User: Which surface does this nanobody cover on the heme-degrading monooxygenase HmoA from Actinomycetes?

Target sequence: MSARIVFLIRVPAERTDDFLTAYEKIRYEVAGGVPGHLKDQVCQSATDPEQWLITSEWANLDAFLAWEAGEEHRELVKPMRECITEARSLRFHIRQETSSPS

Starting nanobody: QVQLQESGGGLVQPGGSLRLSCAASGRTSSIILTSWFRQAPGKEREFVAVAIWSSGSTFYADSVQGRFTVSRDDAKNTVYLQMNSLKPEDTAVYYCAIRTESSFLGEYDYWGQGTQVTVSS

Model: It covers a helical stretch of the target, including Asp62, Leu65, Glu68, Ala69 and Arg81, and neighbouring strands bearing Phe7, Ala87 and Arg91. All structures and binding changes here are computed predictions, not measurements. Numbering runs sequentially along each chain, without an antibody scheme. Mutations are always in the binder, and the baseline is the best design so far.

User: How does isoleucine 52 to glutamine with phenylalanine 59 to serine stack up against the baseline?

Model: Far behind in predicted binding. These CDR2 residues originally lie against the target's Asp62, with Ile52 also covering Leu65 and Phe59 covering Ala66. The mutant has no reliable placement. Losing nonpolar surface may be responsible, but neither mutation can be singled out.

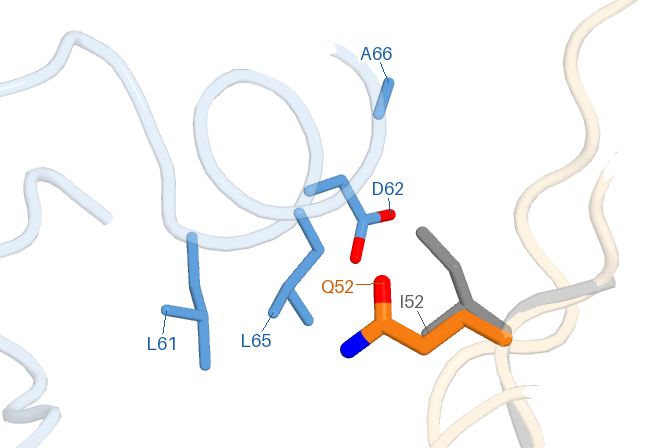
Isoleucine 52 to glutamine, overlaid on the earlier pose near Asp62, Leu65 and Ala66, with the old side chain gray, the new one orange and target residues blue. Dashes in these pictures mark polar contacts in a single prediction; the text counts only contacts that most of the models share.

User: Does serine 35 to lysine gain or lose affinity?

Model: It loses a great deal of predicted affinity. Ser35 in CDR1 only grazes the target's Ala69, and with lysine the complex becomes uncertain. A long, charged side chain probably lacks room here.

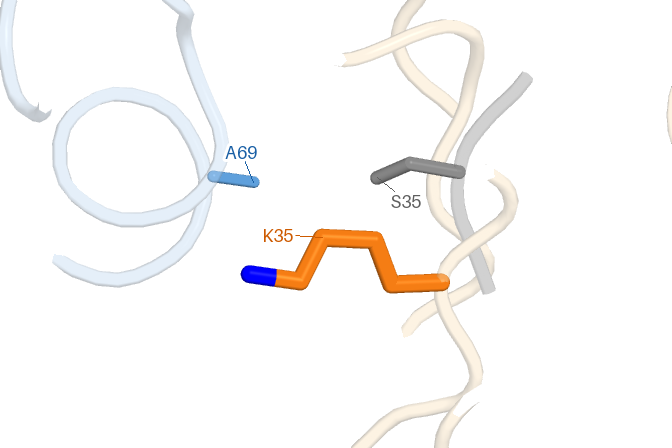
Serine 35 to lysine beside target Ala69.

User: Is binding enhanced by serine 57 to methionine?

Model: No, predicted binding is sharply diminished. Ser57 in CDR2 hydrogen-bonds to the target's Asp62. Methionine has no hydroxyl to offer that carboxylate, which may explain why no dependable pose emerges.

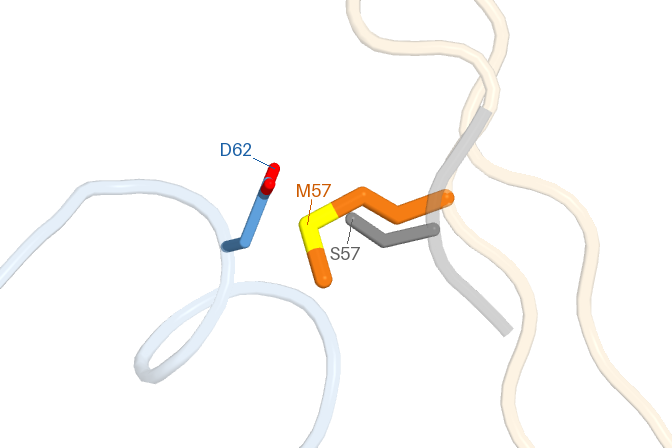
Serine 57 to methionine beside target Asp62.

User: Would you keep or drop isoleucine 52 to aspartate with phenylalanine 104 to leucine?

Model: Drop it; predicted binding suffers badly, and the docking is unresolved. Aspartate would bring negative charge near the target's Asp62. Leucine shrinks a CDR3 side chain that spans the target's Phe7, Ile9, Ile84, Ala87 and Ser89. Either could hurt.

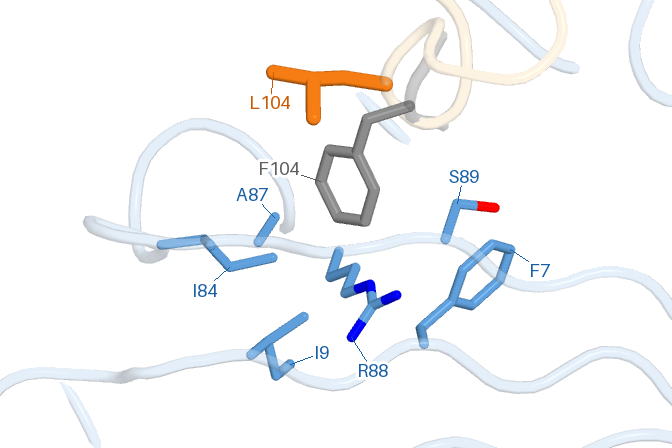
Phenylalanine 104 to leucine, overlaid on the earlier pose near target Phe7, Ile9, Ile84 and Ala87.

User: Would arginine 99 to isoleucine strengthen the grip?

Model: Yes, greatly in the prediction, and this design becomes the baseline. Arg99 in CDR3 has a salt bridge to the target's Glu68 and a hydrogen bond to its backbone. Isoleucine gives up both but still rests against Glu68.

Elsewhere, binder Ile32 gains contact with target Leu65, Leu33 with Ala69, and Phe104 with Arg81. Phe104 leaves the target's Phe7 and Ile9, and binder Glu101 loses its backbone bond to Arg91. A compact nonpolar residue may let the loops settle better, outweighing the salt bridge.

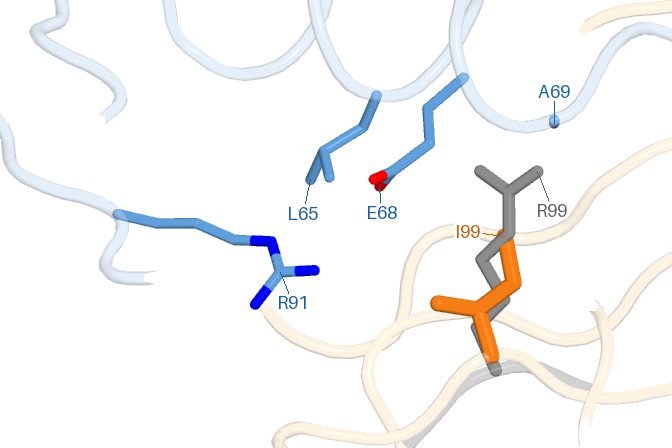
Arginine 99 to isoleucine among target Leu65, Glu68, Ala69 and Arg91.

User: Is isoleucine 52 to alanine worth synthesizing for tighter binding?

Model: No, it is predicted to bind much worse. Alanine probably cannot fill the space Ile52 occupies against the target's Asp62 and Leu65, and the binder has no convincing placement. This single mutation shows that position 52 matters by itself.

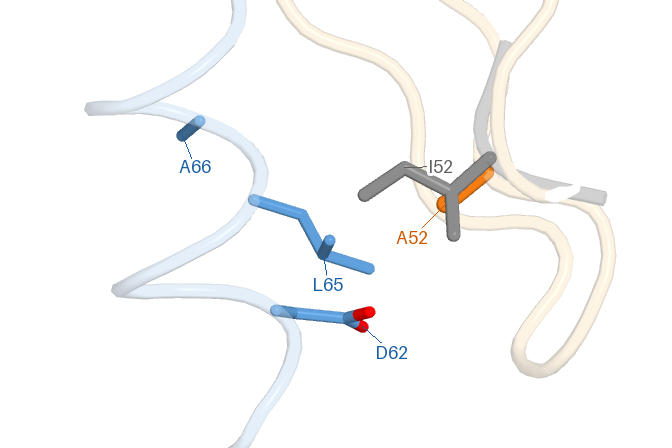
Isoleucine 52 to alanine near target Asp62, Leu65 and Ala66.

User: How does isoleucine 99 to leucine compare with the baseline?

Model: Roughly level in predicted binding, so Ile99 stays. Leucine touches the target's Glu68 just as isoleucine does, suggesting that size and nonpolar character matter more here than branching.

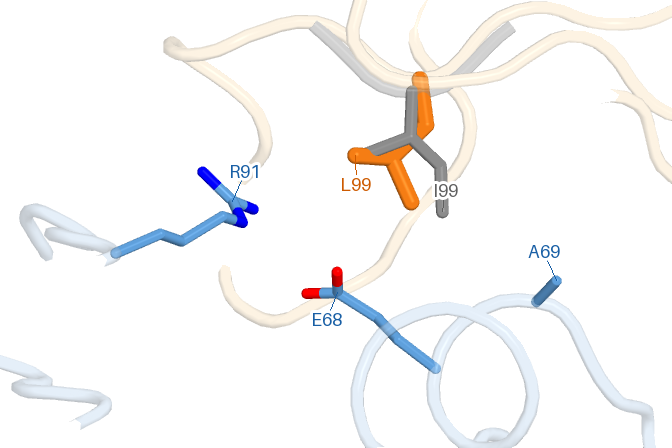
Isoleucine 99 to leucine near target Glu68, Ala69 and Arg91.

User: Does serine 57 to threonine with leucine 105 to tyrosine gain or lose affinity?

Model: It loses predicted affinity. Thr57 keeps the hydrogen bond to the target's Asp62 and adds side-chain contact. In CDR3, Leu105 nestles among the target's Phe7, Arg81, Ile84 and Ala87, with a backbone bond to Arg81. Tyrosine keeps only Phe7 and reaches toward Phe64 and His73. That shift is a plausible cause, though neither mutation is tested alone.

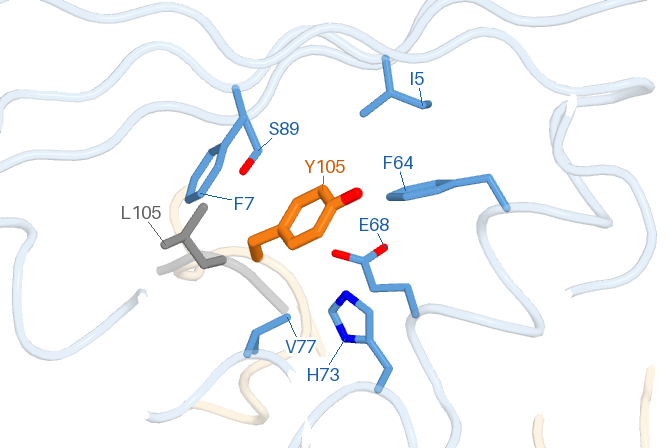
Leucine 105 to tyrosine near target Phe7, Phe64 and His73.

User: Does isoleucine 32 to serine enhance binding?

Model: No, modelled binding falls steeply. Ile32 in CDR1 bridges the target's Leu65 and Arg91, whereas serine merely brushes Arg91. The site appears to need nonpolar bulk that reaches both.

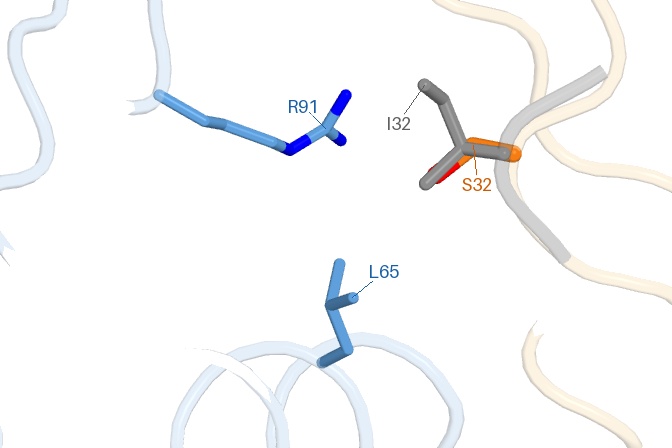
Isoleucine 32 to serine near target Leu65 and Arg91.

User: Keep or drop isoleucine 52 to valine with leucine 105 to glutamine?

Model: Drop it; predicted binding is far weaker. The shorter Val52 holds the target's Leu65 but loses Asp62. Gln105 touches the target's Phe7 and Phe64, abandoning Arg81, Ile84 and Ala87 much as tyrosine does. Both positions lose contacts, so the blame cannot be divided.

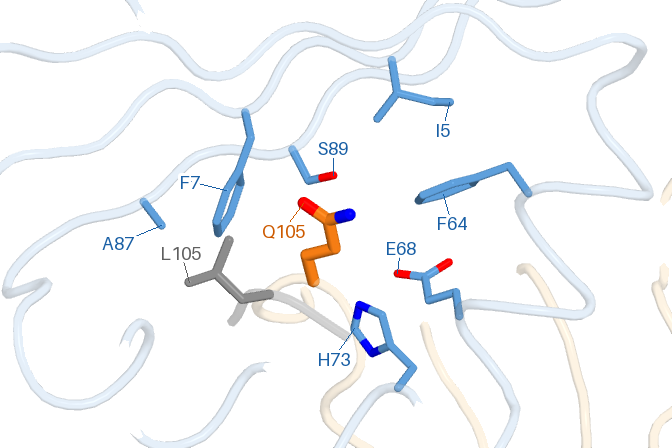
Leucine 105 to glutamine near target Phe7, Phe64 and Ala87.

User: Would glycine 106 to threonine with glutamate 107 to aspartate tighten the grip?

Model: Yes, predicted binding strengthens, and both CDR3 mutations enter the baseline. Gly106 only skims the target's Glu68, His73 and Arg74. Threonine sits against Phe7 and Glu68 and hydrogen-bonds to His73 and Arg74, with a backbone bond to Arg74 too. Asp107 keeps the salt bridge to the target's Arg81, with less side-chain packing.

Binder Phe37 also gains contact with target Glu71, and Leu105 a backbone bond to target Ser89. Threonine seems to fill an underused space, but the gain belongs to the pair.

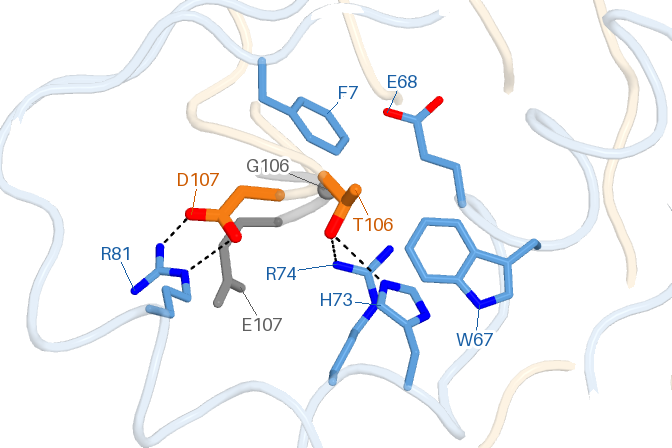
Glycine 106 to threonine and glutamate 107 to aspartate among target Phe7, Glu68, His73, Arg74 and Arg81.

User: Is isoleucine 52 to phenylalanine worth making for tighter binding?

Model: No, it is expected to bind far worse. Isoleucine's fit against the target's Asp62 and Leu65 gives way to an uncertain complex. Since alanine also fares badly, the site seems to select for size and shape as well as hydrophobicity.

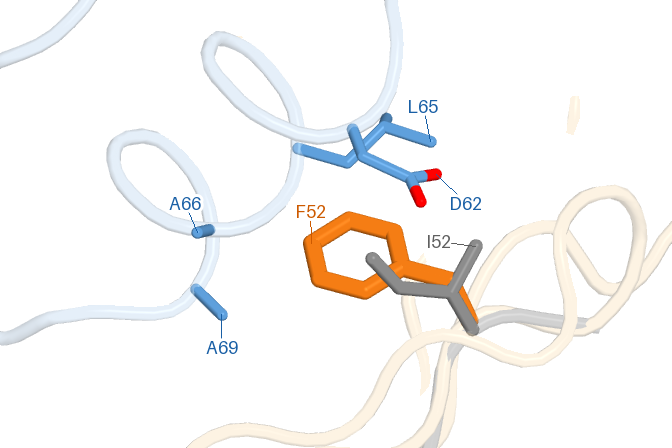
Isoleucine 52 to phenylalanine, overlaid on the earlier pose near target Asp62, Leu65 and Ala66.

User: How does serine 57 to proline with aspartate 107 to glutamine stack up?

Model: Far behind the baseline in predicted binding, with no trustworthy pose. Proline removes the hydroxyl that bonds to the target's Asp62 and constrains the backbone. Glutamine removes the charge that pairs with the target's Arg81. Either loss could contribute.

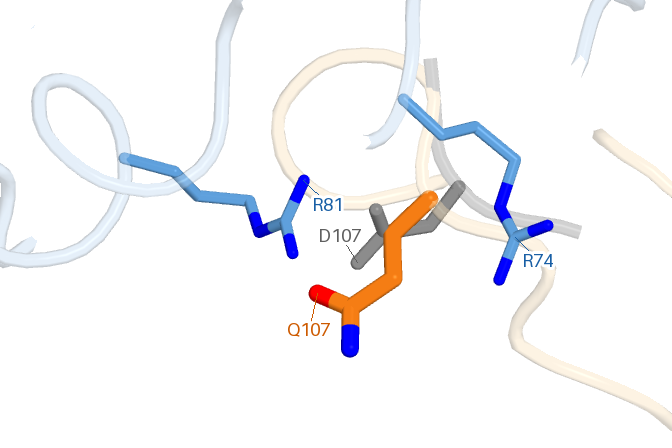
Aspartate 107 to glutamine near target Arg74 and Arg81.

User: Does aspartate 107 to asparagine gain or lose affinity?

Model: It loses affinity in the prediction. The salt bridge to the target's Arg81 becomes a neutral hydrogen bond, and a new contact between binder Phe104 and target Thr85 does not compensate. The two side chains are nearly the same size, so the charge itself probably matters.

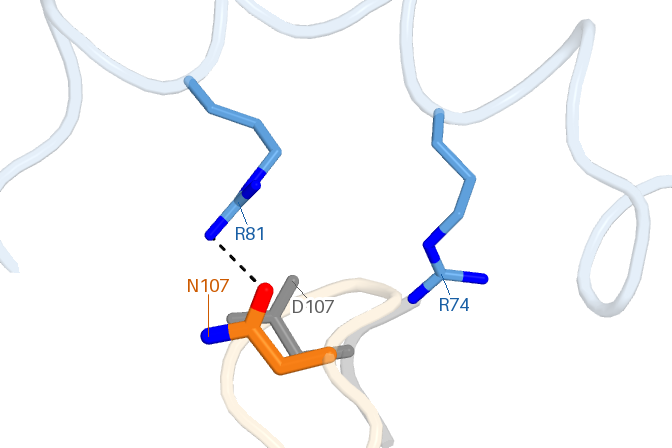
Aspartate 107 to asparagine near target Arg74 and Arg81.

User: Is binding enhanced by isoleucine 99 to tyrosine with threonine 100 to glutamine?

Model: No, predicted binding is greatly diminished. Tyr99 still meets the target's Glu68, while Gln100 loses threonine's faint contact with Arg91. Further along CDR3, Phe104 loses the target's Glu86, and Leu105 loses Ala87 and its bond to Ser89. The larger residues may displace the loop, though their separate effects are unknown.

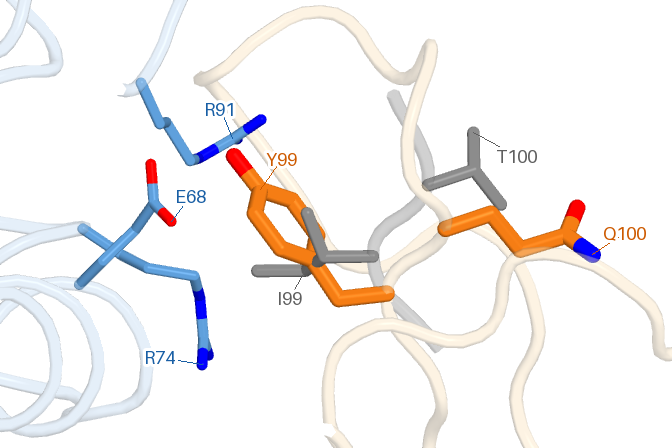
Isoleucine 99 to tyrosine and threonine 100 to glutamine near target Glu68, Arg74 and Arg91.

User: Would you keep leucine 33 to tyrosine with threonine 106 to tyrosine?

Model: Drop it; computed binding suffers heavily. In CDR1, Tyr33 keeps the target's Leu65 and Ala69 and adds a hydrogen bond to Glu68. Tyr106 reaches the target's Val77 and Arg81 but loses Phe7 and the side-chain bonds to His73 and Arg74.

Binder Ile99 also loses Glu68, Leu105 loses its bond to Ser89, and framework Glu44 approaches the target's like-charged Glu75. The rings may make their new contacts at the expense of the overall fit.

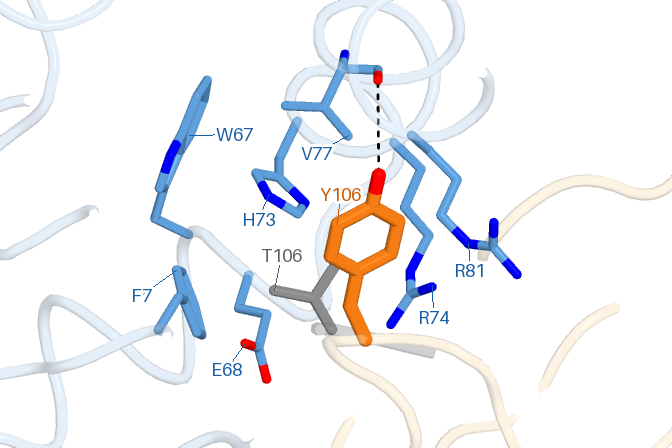
Threonine 106 to tyrosine near target Phe7, His73, Arg74, Val77 and Arg81.

User: Would threonine 100 to alanine with phenylalanine 104 to asparagine strengthen the grip?

Model: No, the predicted grip is much weaker. Ala100 gives up a marginal contact with the target's Arg91. Phe104 covers the target's Arg81, Ile84, Glu86 and Ala87, whereas asparagine just grazes Ala87. Binder Asp107 gains a salt bridge to target Arg74, yet the lost ring may outweigh it. Neither mutation is isolated.

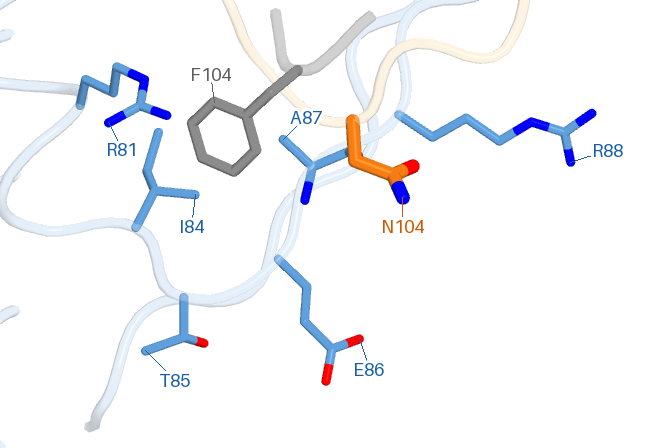
Phenylalanine 104 to asparagine near target Arg81, Ile84, Glu86 and Ala87.

User: Which design comes out best?

Model: The one combining arginine 99 to isoleucine, glycine 106 to threonine and glutamate 107 to aspartate. It is predicted to bind far better than the start, with a confidently modelled interface.

Final nanobody: QVQLQESGGGLVQPGGSLRLSCAASGRTSSIILTSWFRQAPGKEREFVAVAIWSSGSTFYADSVQGRFTVSRDDAKNTVYLQMNSLKPEDTAVYYCAIITESSFLTDYDYWGQGTQVTVSS

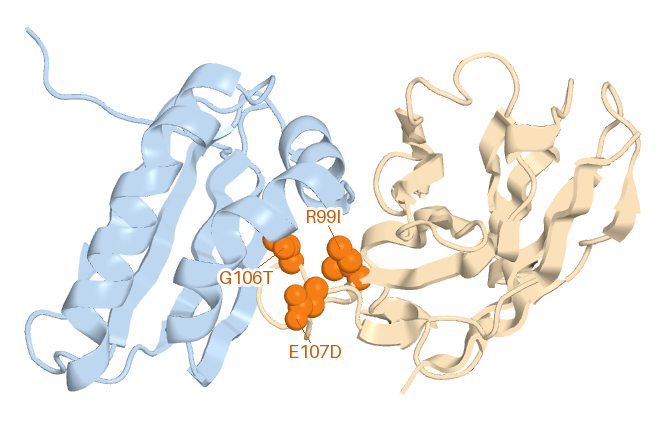
The final complex, with the target pale blue, the binder pale orange and side chains that differ from the start as orange spheres.

User: What does this target want from a binder?

Model: The predictions favor nonpolar cover over the target's Leu65 and Ala69, supplied by binder Ile32, Leu33 and Ile52, with small hydroxyl residues such as Ser55 and Ser57 bonding to target Asp62. Position 99 suits isoleucine or leucine against target Glu68, even at the cost of a salt bridge.

Further along CDR3, they favor Phe104 and Leu105 around the target's Arg81 and Ala87, and threonine at 106 bonding to His73 and Arg74, though these preferences rest on paired mutations. Position 107 does best with a negative charge facing target Arg81.

They argue against lysine at 35, methionine at 57, serine at 32, resizing Ile52 and neutralizing Asp107. Every design introducing tyrosine at 33, 99, 105 or 106 also falls behind, always alongside another mutation, so extra bulk deserves caution even when it adds contacts.